# Designing a nanobody against Crossiella UbiE

A tryptophan, with its broad, flat ring, sits among leucines in a helix near the N-terminus of our target. The protein is the ubiquinone/menaquinone biosynthesis C-methylase UbiE from Crossiella, and this sequence may be just one domain of it.

The target: MSSPTRQRLDSWLLGLDVKRYYSEMADRIAGLPDGPILEIPAGNGPLFKQAAGYRDRGPWIFADLSWHLLKQLAAKVEAVGAKRHLIIRADACALPIVDGTMAGAVSMFGIHCFHDKSAVFGELRRVVSEEGQIAVSTLTTDGHKLSQYYHQMSQKDGTFAPDNSWAEISTAARGQGLELHGTTGLGSARVFTARPKIHS

The starting nanobody: QVQLVESGGGLVQAGDSLRLSCAASGRLLSNYILGWFRQAPGKERERVASIFWSGDSTDYADSVKGRFTISRDNAKRTLYLQMNTLKPEDTAVYYCAAERLFFEEYWGQGTQVTVSS

Folding the sequences together gives this model.
């Protein structure tokens, strides 16, 4: 898309270059192995139209606990003509997906909303194959004072879970047998690829 | 779910003041960021000012700093833009917007502000 860059109201708060973030995530999604890909939480797909590569990947499973958000996602998926997808209402801590059946997984700006991060990473590790990859982005508390204030406000209203430092998030992922690769800091956000740890 | 309706636009002379209002309905969470954008004919839409729905942090485009003030009244569910010392280059359609980072965004219909020299 060659349209002019749209300014966002919130980018100044997070020290986040939104275009860079989209590019970093799109690159990691494009690098996932061929085969079924899980996105959790899928939310209402706020970036789906902007990441046209979603259409060229799949089949997709889009999962979220909120049916309301999934209805909005379904409309967006249909509008872009994606034909190979499944939308499910699911708890990220107990996915109705068989071990090792996903070629990859995507979690975009979702980890900071889960109270039991170890359980979520455990499920992501469980459902991806041994050669699978997981593309992850999350907000953390490791940003400037203004972004920390934004994070605290979001925790107070229940939108964000507690325990969102990068140290806490990365420790939860590694504790579930994941190796982290290509971690990039974008203001208060972190973008990375996780892979099943090779047992040696 | 969130609806935004702007009002208060009009035709004024350079140097005048004008106050825009934006009535919000629906549920606004504390991490919504509200603000004003404007778009002049043939130009890109640009951010004018931002404010937290439930906080006091604000930010302004350089072109309006010191002249424009964003504020809110949570009890009335209304966002304001006080525009002082208006210049012809402030002529634009002004839009109220609400954003929640990477989830959703809502826009009003826009209100025309025209500043004659």
């Amino acid at each position: 898309m060659s349209s002019p860059t749209r300014q966002r109201l919130d980018s100044w708060l997070l020290g986040l270059d939104v275009k860079r973030y989209y590019s970093e995530m799109a690159d990691r999604i494009a690098g996932l192995p061929d085969g079924p890909i899980l996105e959790i939480p899928a939310g209402n797909g706020p970036l789906f139209k902007q990441a046209a590569g979603y259409r060229d990947r799949g089949p997709w499973i889009f999962a979220d606990l909120s049916w309301h958000l999934l209805k909005q996602l379904a409309a967006k998926v249909e509008a872009v003509g994606a034909k190979r997808h499944l939308i499910i209402r699911a708890d990220a801590c107990a996915l109705p997906i068989v071990d090792g059946t996903m070629a990859g997984a995507v979690s975009m700006f979702g980890i900071h909303c889960f109270h039991d991060k170890s359980a979520v990473f455990g499920e992501l590790r469980r459902v991806v194959s041994e050669e699978g990859q997981i593309a992850v982005s999350t907000l953390t508390t490791d940003g400037h004072k203004l972004s920390q204030y934004y994070h605290q406000m979001s925790q107070k209203d229940g939108t964000f879970a507690p325990d969102n430092s990068w140290a806490e998030i990365s420790t939860a992922a590694r504790g579930q047998g994941l190796e982290l690769h290509g971690t990039t800091g974008l203001g208060s956000a972190r973008v990375f690829t996780a892979r099943p740890k090779i047992h040696s | 779910q969130v609806q935004l309706v702007e009002s208060g636009g009009g035709l004024v002379q350079a140097g005048d003041s004008l106050r825009l209002s934006c009535a919000a309905s629906g549920r606004l969470l504390s991490n919504y960021i509200l603000g004003w954008f404007r778009q002049a004919p043939g130009k890109e839409r640009e951010r004018v000012a931002s404010i937290f729905w439930s906080g006091d942090s604000t930010d302004y485009a350089d072109s309006v700093k010191g002249r424009f003030t964003i504020s809110r009244d949570n009890a009335k569910r209304t966002l304001y833009l006080q525009m002082n010392t208006l210049k012809p280059e402030d002529t634009a359609v002004y839009y109220c917007a609400a954003e929640r980072l990477f989830f959703e965004e809502y826009w009003g219909q826009g209100t025309q502000v025209t500043v004659s020299s």

Every structure and outcome here is a computer prediction, with no binding measured in the lab. Numbering runs sequentially along each chain, without an antibody scheme. Each round mutates the incumbent, the best nanobody so far. That is initially the starting sequence, which the model cannot place on the target with confidence.

1. What comes of I to L at position 33 in CDR1, together with E to M at position 99 in CDR3? Neither original residue has a reliable contact. Predicted binding is weaker. The placement remains uncertain, and the two effects cannot be separated.

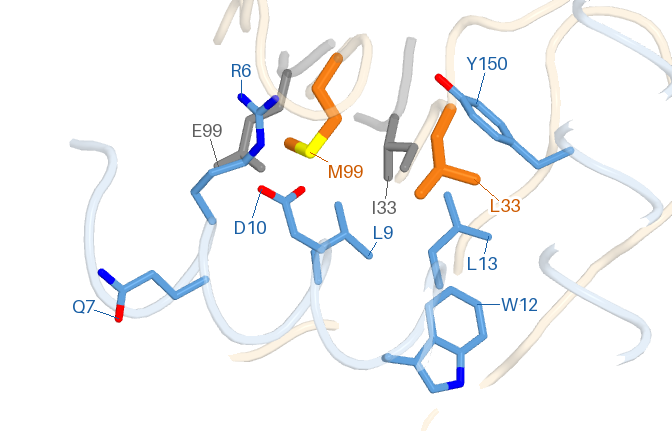
Mutations at 33 (I to L) and 99 (E to M) near target R6, L9 and L13, with old side chains gray, new ones orange and target residues blue. Here and below, any dashes link polar atoms that lie close in one sampled model; a bond that most other predictions lack is treated as absent in the text.

2. What if E to M at position 99 is paired with N to S at position 31 in CDR1? Neither has a known partner. Predicted binding hardly moves. Shortening one side chain and removing another's charge leaves the complex unresolved, and the incumbent stays.

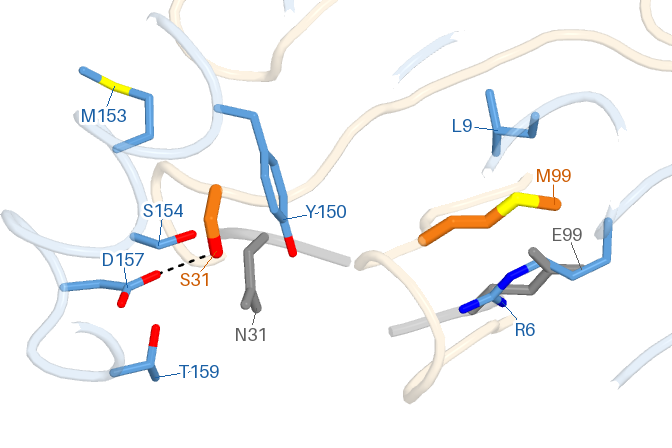
N to S at 31 and E to M at 99, with target R6, L9, S154 and D157.

3. How does I to K at position 33 fare alone? The isoleucine has no established contact. The lysine makes predicted binding weaker. Perhaps a charge is unwelcome here, though leucine did not help in round 1 either, and no dependable structure shows why.

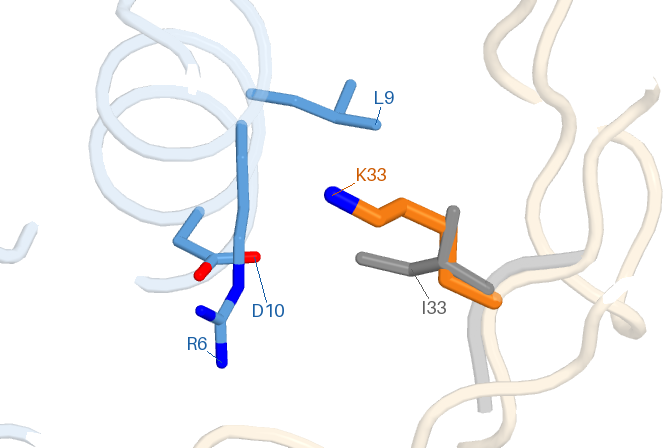
I to K at 33 near target R6, L9 and D10, with the old binder overlaid on the new pose.

4. What does F to S at position 52 do in CDR2? The ring's partners are unknown at this stage. Predicted binding comes out weaker. The model still cannot place the nanobody, but losing so much hydrophobic surface is a plausible cause.

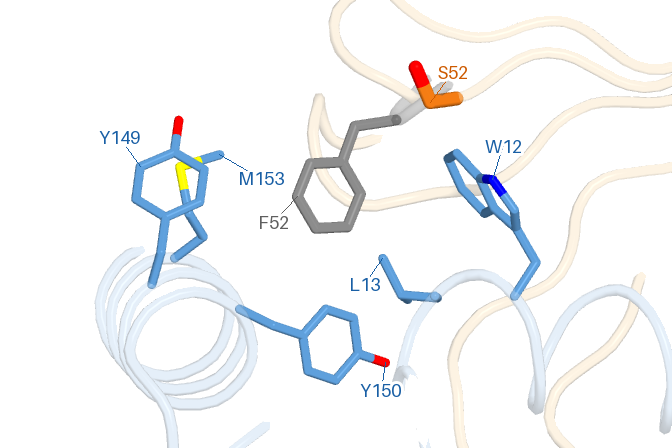
F to S at 52, with target L13, Y149 and Y150.

5. How about S to I at position 57 in CDR2, plus E to D at position 105 in CDR3? Neither has a defined contact. The result is a draw in predicted binding. With no settled pose to interpret, the starting sequence remains the incumbent.

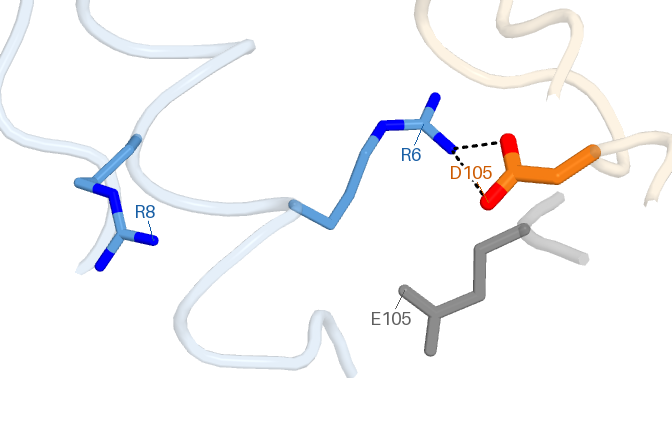
E to D at 105, with target R6 and R8.

6. What if E to D at position 105 comes with L to P at position 29 in CDR1? What these residues touch is unclear. This pair gives weaker predicted binding and no firm placement. Proline restricts the backbone and may distort the loop, but it is not tested alone.

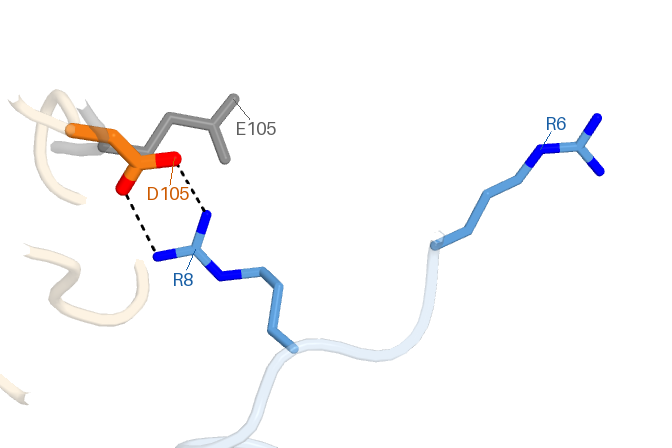
Target R6 and R8 beside E to D at 105.

7. What follows from T to N at position 58 in CDR2 and L to I at position 101 in CDR3? Neither has an identifiable partner. Predicted binding weakens, although both swaps are chemically mild. There are no trustworthy contacts to explain it.

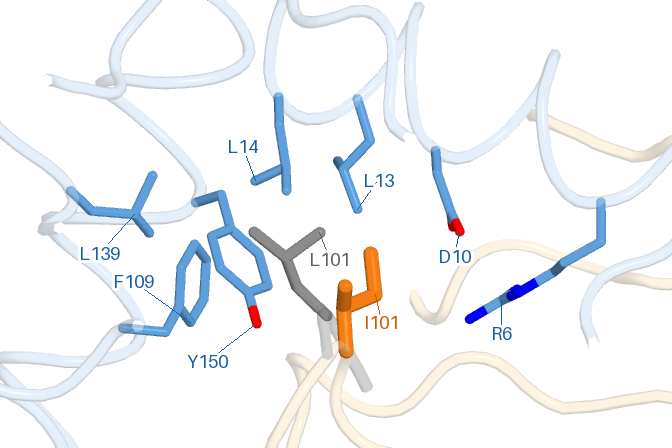
L to I at 101, with target D10, L14 and Y150.

8. What about G to L at position 35, at the end of CDR1? The glycine has no known contact. With leucine, predicted binding is weaker and the pose still doubtful. The added bulk might crowd the nanobody's own neighboring residues.

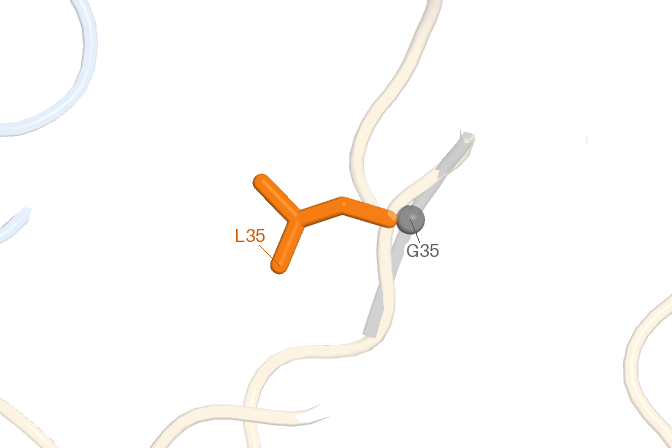
G to L at 35, with the old binder overlaid on the new pose and no target residue close enough to draw.

9. How do L to T at position 29, L to W at position 34 and S to I at position 50 work together? These CDR1 and CDR2 residues have no assigned contacts. Weaker predicted binding is the answer. The complex stays uncertain, and no single mutation can be blamed.

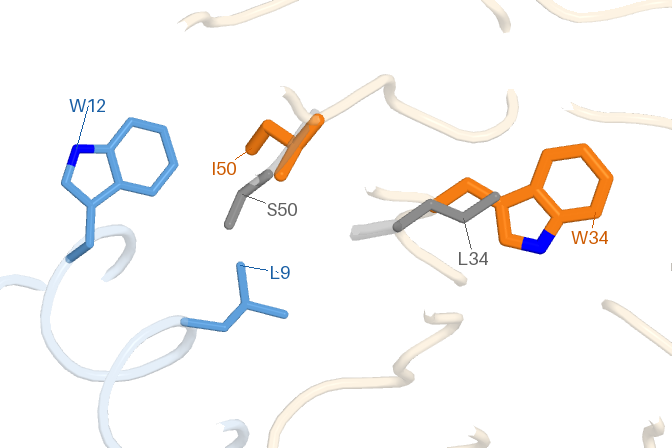
S to I at 50 and L to W at 34, with target L9 and W12.

10. What happens with N to D at position 31? The asparagine has no secure partner. Predicted binding turns weaker, again without a clear pose. The two side chains are similar in shape, so the new negative charge or the lost hydrogen-bond donor is the likely cost.

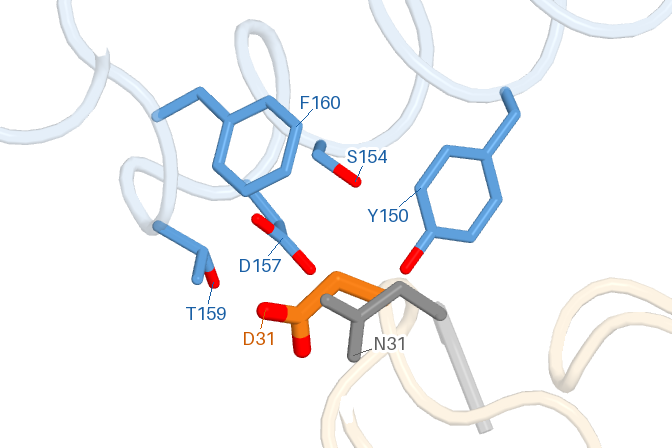
N to D at 31, with target S154, D157 and T159.

11. What is the effect of G to Y at position 35 with L to Y at position 101? Neither original can be tied to a target residue. The model predicts weaker binding and offers no reliable arrangement. Crowding at 35 would fit round 8, but either tyrosine could be responsible.

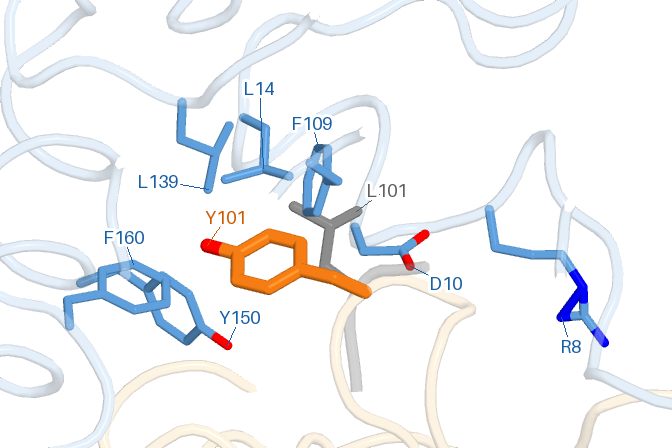
L to Y at 101, with target L14, F109 and Y150.

12. What does S to I at position 57 do by itself? The serine has no established contact. Predicted binding is stronger, and this design becomes the incumbent. A credible pose emerges, with I57 against target L146 and Y149, so the nonpolar side chain probably helps anchor CDR2 on that helix. Round 5 included the same mutation without a gain, suggesting that E to D at 105 offset it there.

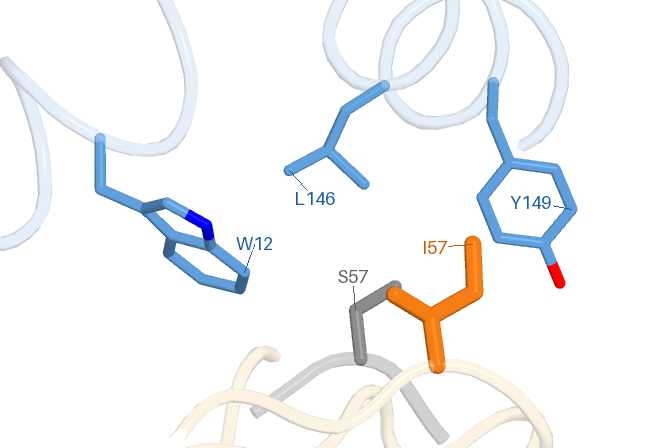
S to I at 57, with target W12, L146 and Y149.

13. How does the incumbent take S to N at position 30, S to I at position 50 and F to N at position 52? S30 grazes target M153 and D157, S50 rests on target W12, and F52 nestles among target L13, L146, Y149 and Y150. Predicted binding is weaker, and the model loses its confidence in the pose. Removing the F52 ring from its hydrophobic surroundings would fit round 4, though the other mutations may contribute.

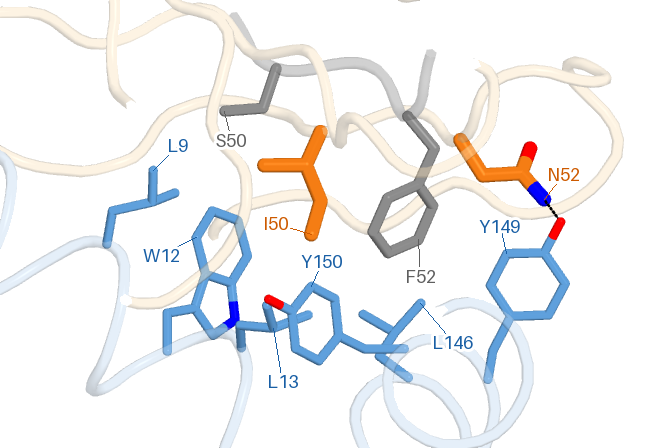
F to N at 52 and S to I at 50, with target W12, L13, Y149 and Y150.

14. What about N to S at position 31, E to F at position 99 and E to D at position 105? N31 lies against target Y150 and S154, hydrogen-bonding to the latter. E99 touches target R6 and L9, and both glutamates form salt bridges with that arginine. The trio gives stronger predicted binding and is carried forward. S31 now hydrogen-bonds to target D157 through its backbone and side chain. F99 lies on target R6 and L9 without the salt bridge, while D105 keeps its own. Nearby, binder L101 gains contact with target D10, and binder F102 leaves target L16. The bonds to D157 may help, but serine brought no gain in round 2's pairing, so the credit belongs to the set.

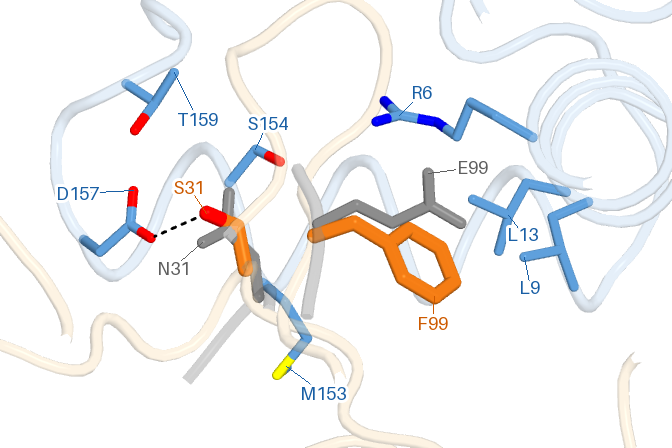
N to S at 31 and E to F at 99, with target R6, L9, S154 and D157.

15. Does R to K at position 100 in CDR3 matter? The arginine hydrogen-bonds to target T159 and, through its backbone, to target R6. Predicted binding is essentially unchanged, so R100 stays. Lysine keeps the backbone bond, bonds to target Y150 and S154, and leans on target T159 and F160. However, its neighbor L101 loses its hold on target Y150 while picking up target F109. The gains and losses seem to cancel.

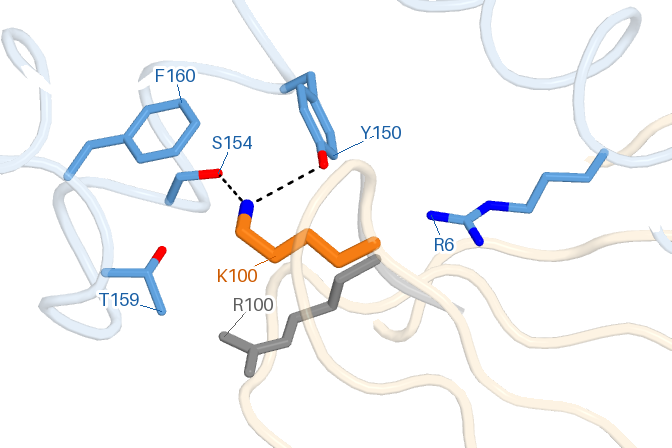
R to K at 100, with target Y150, S154, T159 and F160.

16. What comes of S to F at position 30 with S to V at position 50? S30 touches target M153 and hydrogen-bonds to its backbone, while its own backbone bonds to target D157. S50 only brushes target W12. Predicted binding grows stronger, making this the incumbent. F30 gives up the bond to M153 but keeps the one to D157, and spreads over target M153, K156 and D157. V50 settles against the tryptophan. Added nonpolar contact is the likely benefit, though neither mutation is isolated. The larger isoleucine at 50 appeared only in unsuccessful combinations, so size may matter.

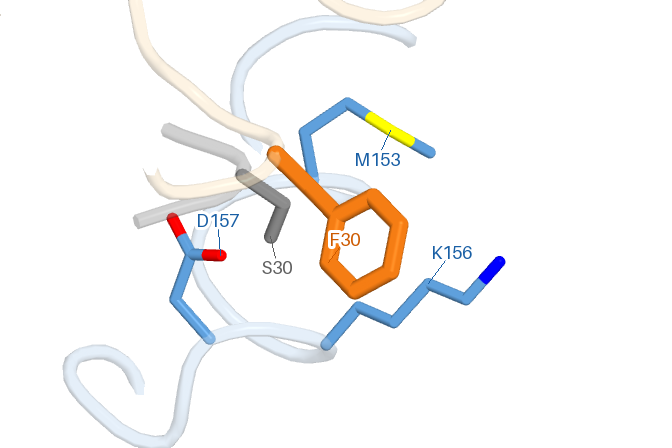
S to F at 30, with target M153, K156 and D157.

17. What about G to I at position 55 in CDR2, with F to E at position 99? G55 has no consistent contact, and F99 lies on target R6 and L9. Here predicted binding is stronger, and both mutations are kept. The nanobody shifts, with I55 meeting target Y149 as I57 leaves it. The restored E99 forms salt bridges with target R6 and R8 and hydrogen-bonds to the backbone of target L9 and D10, despite the nearby negative charge of D10. Binder I33 gains target L9, D10 and L14, while framework F37 and R45 lose target T5. Either the charge pairing or the added packing could explain the gain.

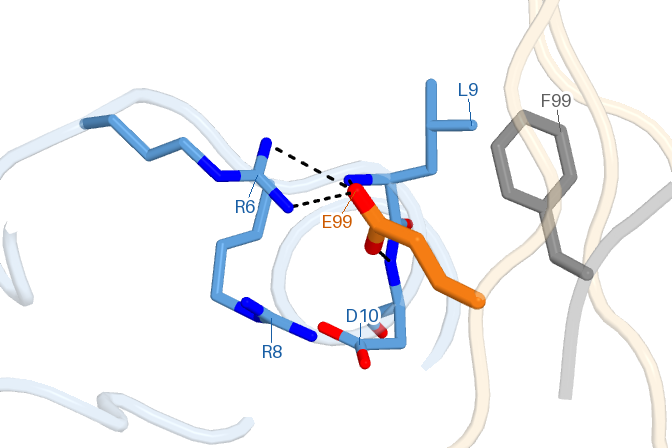
F to E at 99, with target R6, R8, L9 and D10.

The best design overall is the one from round 17. Its predicted binding is far stronger than the start's, though the modelled interface is only moderately certain. It carries F30, S31, V50, I55, I57 and D105, with position 99 back at its original glutamate.

Its sequence: QVQLVESGGGLVQAGDSLRLSCAASGRLLFSYILGWFRQAPGKERERVAVIFWSIDITDYADSVKGRFTISRDNAKRTLYLQMNTLKPEDTAVYYCAAERLFFEDYWGQGTQVTVSS

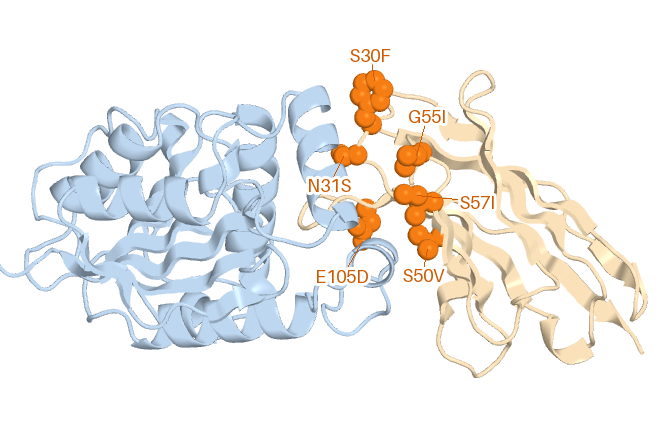
The final complex, with the target pale blue, the binder pale orange and side chains that differ from the start as orange spheres.

What does this target want? The predictions favor a hydrophobic center. Binder I33, V50 and F52 cover the target helix bearing L9, W12, L13 and L14, while F52, I55 and I57 meet the helix bearing L146 and Y149. In CDR3, L101 and F102 extend that nonpolar surface toward target L16, and F102 and F103 reach target F109.

Around the center, the model favors acidic side chains at 99 and 105 facing target R6 and R8, an aromatic ring at 30 over target M153, and a small hydrogen-bond donor at 31 beside target D157. These preferences come from combined mutations, so they are less certain than the gain from isoleucine at 57. Position 100 accepts either arginine or lysine.

The predictions argue against a small polar residue at 52, lysine at 33, aspartate at 31 and bulk at 35. In the final model, the first two would fall in the hydrophobic center, and the aspartate would face the like charge of target D157.